# Reading a nanobody interface on a bacterial DUF1156 protein

The starting design is a nanobody that sits against a helix of a bacterial DUF1156 domain-containing protein, with CDR2 at one end and CDR3 reaching past the other.

Target (possibly one domain of the protein): MSKKTFIETQFPIARLSAESYRERKAVSGQTLTGIGKWWGRKPLVLVRASILGMLIPASHDPKRDAEIFLKLMTMDDGGLWLRRKATLPDRELLAAAPAYRQEWKDTDDRESLRDLIWESLPPEERERLNEKRRFSLSRDSFEALSYSDKLKVCLRPEHIRGPDLEAWSEINAHLGTSAGSLEELVAELGRKRFGRLPQVGDSFCGGGVFLSKLQGSAARPTRAI

Starting nanobody: QVQLQESGGGLVQPGGSLRLSCAASGSISGFNSMGWYRQTPGNQRELVATISNRGVTLYADSLKGRFTISRENAENTVYLQMNSLKPEDTAIYYCKYIVYYGGGYFPEYWGQGTQVTVSS

The predicted pose of the binder on its target:
Amino acid sequence: MSKKTFIETQFPIARLSAESYRERKAVSGQTLTGIGKWWGRKPLVLVRASILGMLIPASHDPKRDAEIFLKLMTMDDGGLWLRRKATLPDRELLAAAPAYRQEWKDTDDRESLRDLIWESLPPEERERLNEKRRFSLSRDSFEALSYSDKLKVCLRPEHIRGPDLEAWSEINAHLGTSAGSLEELVAELGRKRFGRLPQVGDSFCGGGVFLSKLQGSAARPTRAI
Amino acid sequence: QVQLQESGGGLVQPGGSLRLSCAASGSISGFNSMGWYRQTPGNQRELVATISNRGVTLYADSLKGRFTISRENAENTVYLQMNSLKPEDTAIYYCKYIVYYGGGYFPEYWGQGTQVTVSS
Repeated sequence: MSKKTFIETQFPIARLSAESYRERKAVSGQTLTGIGKWWGRKPLVLVRASILGMLIPASHDPKRDAEIFLKLMTMDDGGLWLRRKATLPDRELLAAAPAYRQEWKDTDDRESLRDLIWESLPPEERERLNEKRRFSLSRDSFEALSYSDKLKVCLRPEHIRGPDLEAWSEINAHLGTSAGSLEELVAELGRKRFGRLPQVGDSFCGGGVFLSKLQGSAARPTRAI
Repeated sequence: QVQLQESGGGLVQPGGSLRLSCAASGSISGFNSMGWYRQTPGNQRELVATISNRGVTLYADSLKGRFTISRENAENTVYLQMNSLKPEDTAIYYCKYIVYYGGGYFPEYWGQGTQVTVSS
């Protein structure tokens, strides 16, 4: 018989509820047509957690299973630190893009221009500048906060790339996988469970629909399901 | 997911003009930008121009004055007017769509590219 899955043995309801409540609050001002359409959509956090919880096997080390699940969700200490709302000082951005100093002086919409300048930088330069981002709390002060208080100064999980390379090394070692993204992990675990790459329209492991929800957007499948 | 449909490339004589367009569809974010990048063989993809959903523009320094980016938000379509074209403008032009999140995370979506060839 198949091994039990993580969701059948351990589901971190308290953290998922806090993240799900915050997600629902963020979209509460949207206008929806008809009440029935609204409740057919699940929060992106819960969709991610359900997909991962049902694909990840329960091991002989349930404490490590829980740690790995939280790393995948960026809900452990390291993940929350990655999600912190840190800002790049404008001086650092402009030092990396001196050709745009005049546009910076002239603009009446610095918020938009900041984002365009950032986008124009080579990936290596963006990575260097990410280390110059500043945050209002030291790491020790941040880690001393309750989970709920940490979330007040953190991005939602879908607003970052996901776990860092160190976290992926630990995840892969525990799961026996070789993924570098949630999309790759779901595909690898789906092949192990179903013997094929998940397809758009598969009910629980419907790849394209669920994968796009893990990336922070819902796309209607091209197939009629 | 965002799909991008590019058009308007082709062959043109030096000094001529082309107008590229790119329509975005799918899960369109309200805070975003669209733009054009170009690539020649053996070189890295380079910025041509970008425009935010609030109409702020950014151009590659060397292309200011010849190229104009504009945007129709109601149709999520970006345009690149290219005038006074030169052989060195020959490249594959890629449409790019970016969603802006905080913290330096900007998921990117790319078109398939459209060839622009400037030759006599």

Numbering is sequential along each chain, with no antibody scheme. CDR2 covers target D109 to I117, binder S33, T50, I98 and Y100 gather around target E119, and CDR3 aromatics touch target W118 and H159 to R161.

Nothing here is measured in a lab: the structures are predicted, and each effect is judged from the computed interface. Every mutant is compared with the baseline, the best design so far.

## 1. F31→W

Binder F31, in CDR1, only grazes target E111, S112 and D115. With tryptophan, predicted binding is about the same. The pose shifts and W31 finds no steady partner, so the larger ring seems to add nothing. The baseline stands.

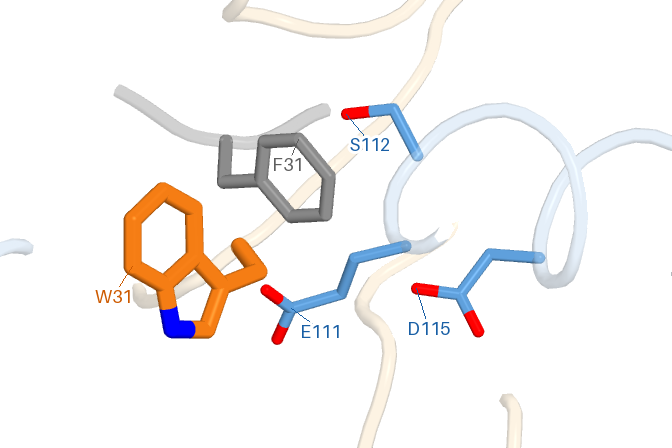
F31→W near target E111, S112 and D115, with the old side chain gray, the new one orange and target residues blue. Throughout, dashed lines are the polar contacts of just the one model drawn; the discussion ignores those that don't recur across predictions.

## 2. R54→W

Binder R54, in CDR2, forms salt bridges with target D109 and E111 and hydrogen-bonds to S112. This change is predicted to destabilize the complex severely and is dropped. The model cannot place the binder reliably, probably because tryptophan has no charge to offer the acidic patch.

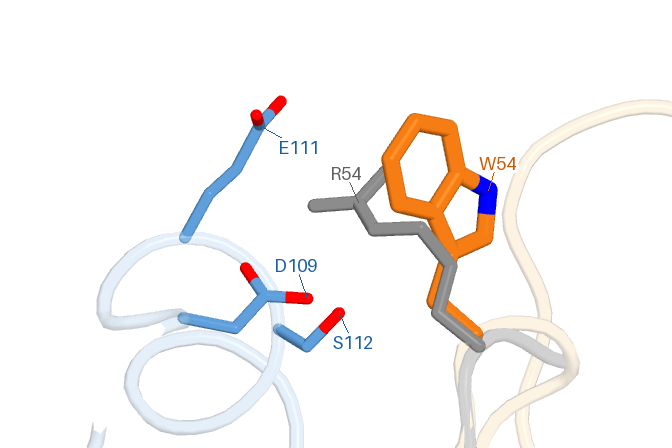
R54→W laid onto the earlier pose, with target D109, E111 and S112.

## 3. L58→N and F106→L

Binder L58, in CDR2, rests on target Y100, L116 and I117, while CDR3's F106 lies against target W118. By the model, the mutant is less likely to bind, so neither change stays. In a different pose, N58 hydrogen-bonds to the target S120 backbone and L106 touches E119. Lost hydrophobic packing at either site could be responsible.

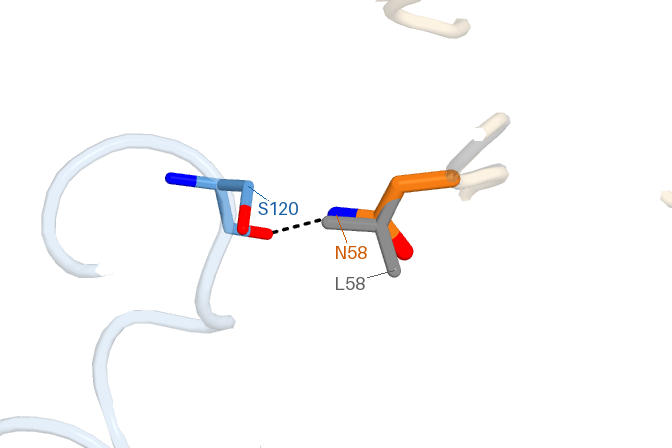
L58→N with target S120, the old binder laid onto the new pose.

## 4. S52→I and E108→W

CDR2's S52 hydrogen-bonds to target S112 and touches L116, and CDR3's E108 pairs with target R126. Predicted stability falls sharply, and both changes are discarded. No dependable pose emerges. Each swaps a polar partner for hydrophobic bulk, but their effects cannot be separated.

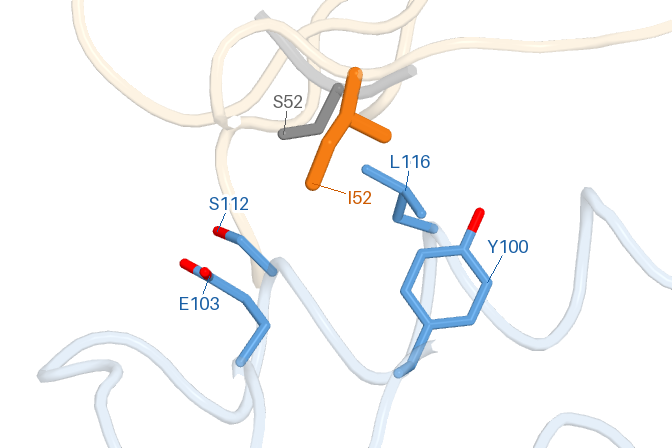
S52→I with target Y100, E103, S112 and L116.

## 5. S33→F

Binder S33, in CDR1, hydrogen-bonds to target E119. Phenylalanine makes binding far less likely, by the model, and is rejected. The pose becomes uncertain. A large ring presumably crowds the helix while leaving the carboxylate one donor short.

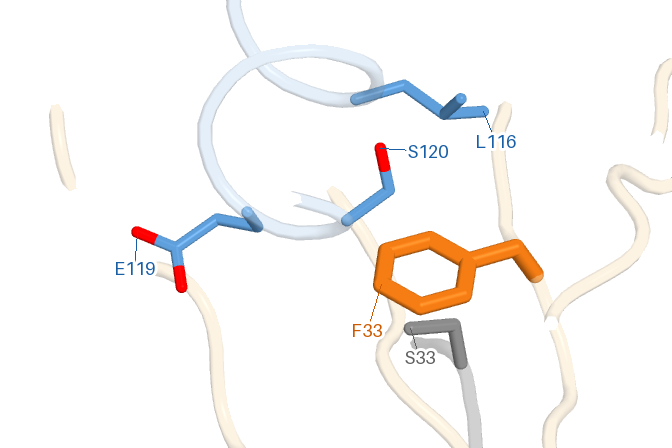
S33→F with target L116, E119 and S120.

## 6. Y59→R

Binder Y59, in CDR2, hydrogen-bonds through its backbone to target Y100. Arginine is predicted to destabilize the complex, so tyrosine stays. R59 holds no lasting contact, and binder S52 leaves target L116 as F31 meets S112. Since the lost bond uses the backbone, the tyrosine may help indirectly by positioning it.

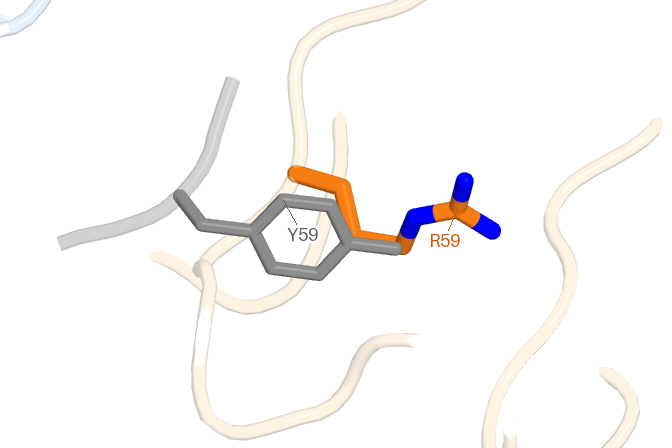
Y59→R, with no target residue close enough to draw.

## 7. Y101→H

CDR3's Y101 leans on target H159. The model finds the histidine mutant about as likely to bind, and the baseline holds. In a shifted pose, H101 keeps that packing and adds a hydrogen bond, but binder Y105 loses H159. Gain and loss may cancel.

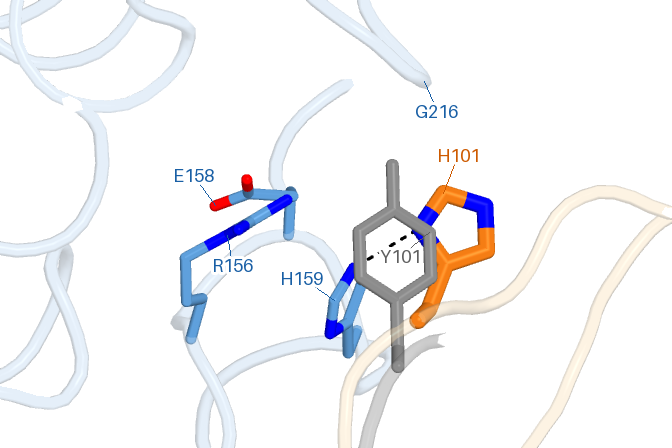
Y101→H with target R156, E158, H159 and G216.

## 8. T57→S

CDR2's T57 just brushes target L113 and L116. Serine leaves predicted stability essentially unchanged and is not adopted. It still skims L116, suggesting the missing methyl matters little. Binder Y37 and K96 also reach target E119, without evident benefit.

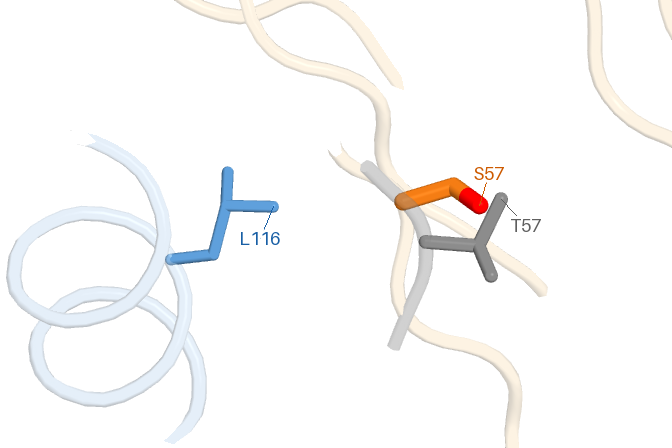
T57→S beside target L116.

## 9. I98→T

Binder I98, in CDR3, presses against target E119. Threonine is predicted to stabilize the complex and enters the baseline. T98 keeps the packing and adds a hydrogen bond, while binder K96 forms a salt bridge to the same glutamate. That bridge also appears in mutant 8, so the likelier explanation is the hydroxyl, which suits a carboxylate better than hydrocarbon does.

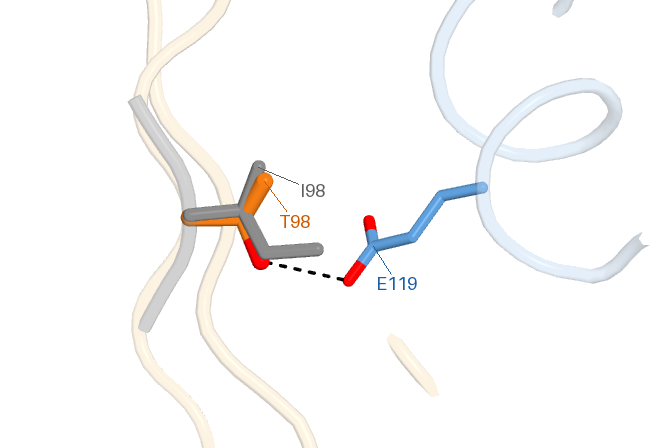
I98→T with target E119, the old binder laid onto the new pose.

## 10. S33→T and P107→D

Binder S33 bonds to target E119, whereas CDR3's P107 has no regular partner. This mutant is more likely to bind, by the model, and becomes the baseline. The pose shifts: T33 packs against target L116, and D107 touches P221 and forms a salt bridge with R223. Binder Y105 also gains target L155 and I225. The added methyl, the new charge or a loop freed from proline could each contribute.

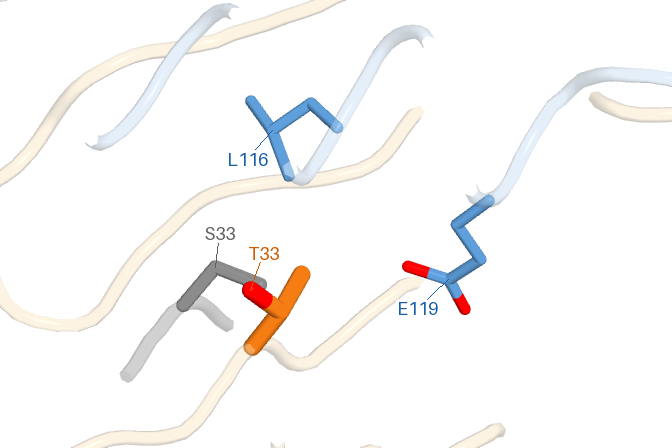
S33→T with target L116 and E119.

## 11. V56→S

CDR2's V56 nestles among target D109, S112, L113 and L116. The complex is predicted to be less stable with serine, so valine remains. S56 hydrogen-bonds to target S112, but the pose shifts, binder R54 loses its own bond there, and D107 leaves target P221 and R223. A hydroxyl seems a poor trade for nonpolar packing against the leucines.

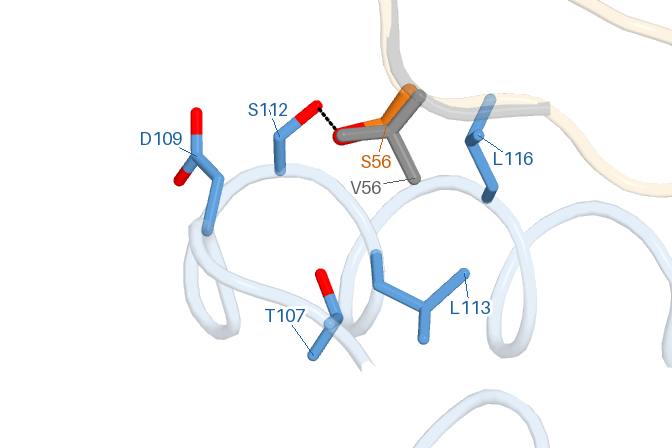
V56→S with target T107, D109, S112, L113 and L116.

## 12. T98→Y and G102→F

In CDR3, T98 bonds to target E119 and G102 hardly reaches target L155. Together the changes make binding less likely, by the model, and are set aside. In a shifted pose, Y98 touches E119 without the hydrogen bond. F102 gains target K85 to T87, L155 and a backbone bond with H159, but binder Y105 loses L155, I160 and I225. Those losses may outweigh the new packing.

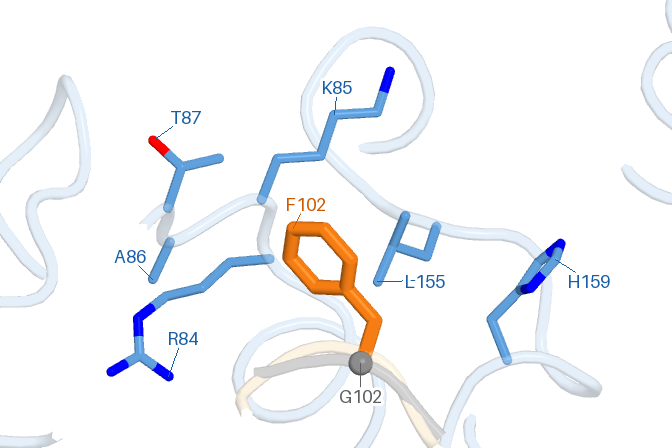
G102→F with target R84, K85, A86, T87, L155 and H159, the old binder laid onto the new pose.

## 13. G103→Y and E108→S

CDR3's G103 lightly touches target A86, N130, R133 and I225. Binder E108 by now sits against target T222, sharing a backbone hydrogen bond. The pair is predicted to stabilize the complex and is carried forward. Binder Y103 packs against target K85, T87 and L155, and its backbone bonds to R133, while S108 makes only glancing contact. Filling the space beside the glycine plausibly helps, though neither change is tested alone.

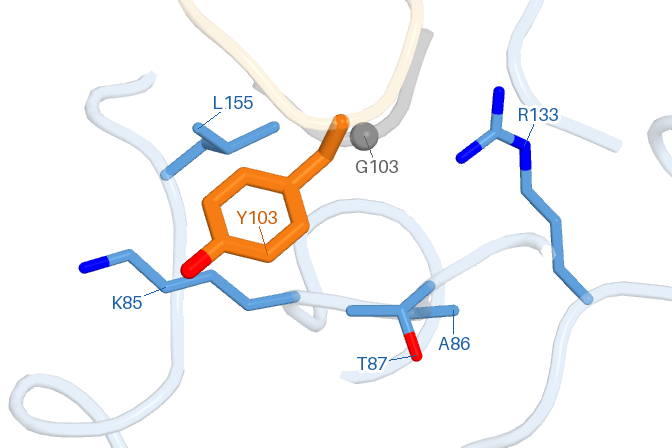
G103→Y with target K85, A86, T87, R133 and L155.

## 14. F31→I and L58→W

Binder F31 now rests on target S112, D115 and L116, and L58 on target Y100, L116 and I117. By the model, binding becomes much less likely, so the baseline is kept. The binder docks differently, with I31 on target D109, S112, L113 and L116, and W58 scarcely reaching S120 and P122. Tryptophan may not fit the leucine's site, although I31 could share the blame.

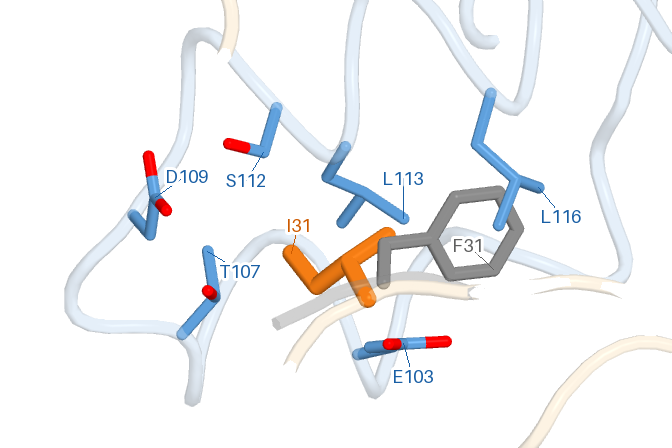
F31→I with target E103, T107, D109, S112, L113 and L116, the old binder laid onto the new pose.

## 15. V56→H and Y59→V

Binder V56 contacts target D109, S112 and L113, and Y59 has its backbone bond to target Y100. A large destabilization is predicted, and neither change is retained. In a different pose, H56 lies against target Y100 and V59 has no steady partner. As in mutants 6 and 11, replacing these residues appears to unsettle CDR2.

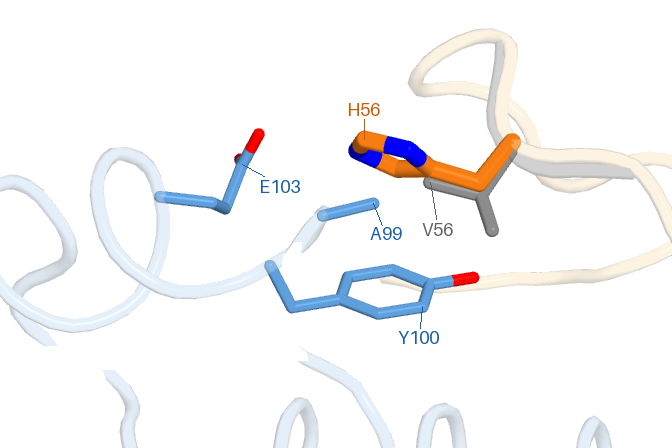
V56→H with target A99, Y100 and E103, the old binder laid onto the new pose.

## 16. Y103→G and F106→Y

Binder Y103 covers target K85, T87 and L155 and bonds to R133, while F106 touches target W118, E119 and R126. This mutant is far less likely to bind, by the model, and is abandoned. G103 barely reaches R133, whereas Y106 still packs and hydrogen-bonds to R126. Losing the ring at 103 is the natural suspect, but a cost from Y106 cannot be excluded.

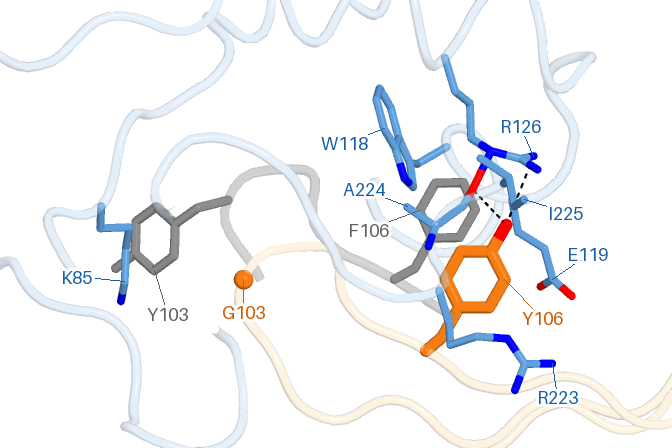
F106→Y and Y103→G with target K85, W118, E119, R126, R223, A224 and I225.

## 17. G102→W and Y105→A

Binder G102 skims target L155, and Y105 lies across target L155, I160 and A224. The changes are predicted to destabilize the complex strongly and are not kept. W102 packs against L155 and H159, but A105 loses steady contact. As in mutant 12, a ring at 102 apparently fails to compensate for lost packing at 105.

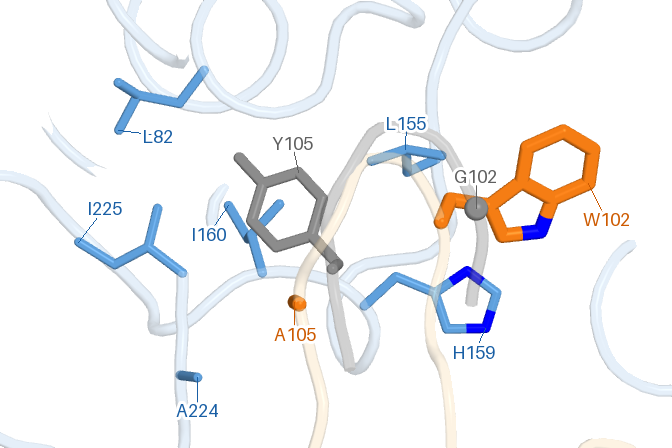
Y105→A and G102→W with target L82, L155, H159, I160, A224 and I225.

## What this target wants

The best design is mutant 13, carrying S33→T, I98→T, G103→Y, P107→D and E108→S. By the model, it is far more likely to bind than the start, with a confidently predicted interface.

Final nanobody: QVQLQESGGGLVQPGGSLRLSCAASGSISGFNTMGWYRQTPGNQRELVATISNRGVTLYADSLKGRFTISRENAENTVYLQMNSLKPEDTAIYYCKYTVYYGYGYFDSYWGQGTQVTVSS

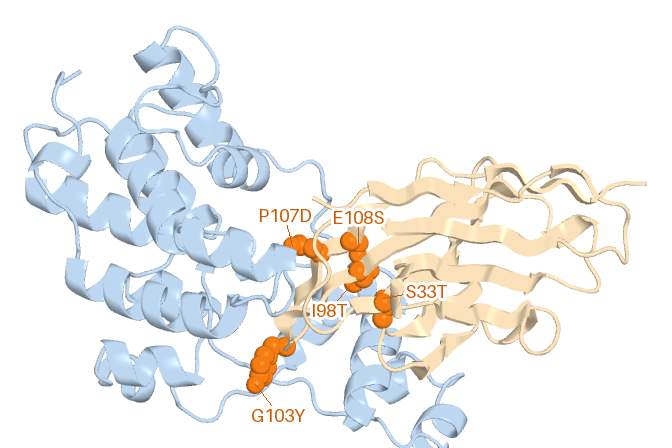
The final complex, target pale blue and binder pale orange, with side chains that differ from the start as orange spheres.

In CDR2, the predictions favor a positive R54 facing target D109 and E111, compact hydrophobic V56 and L58 along the helix, and tyrosine at 59. Around target E119 they favor small hydroxyl side chains, T33 and T98, supported by binder K96 and Y100.

In CDR3, they favor aromatic Y103 and Y105 around target L155 and F106 against target W118, though this evidence comes from paired changes. D107's salt bridge is absent from the final interface, so a need for that charge is unproven.

The predictions argue against large rings at binder 33 and 54, serine at 56 and arginine at 59. They also caution against bulk at 52, 58 or 102, each tested only alongside another change. Above all, they favor keeping existing packing and charge pairs, since a new hydrogen bond or ring often fails to repay what it displaces.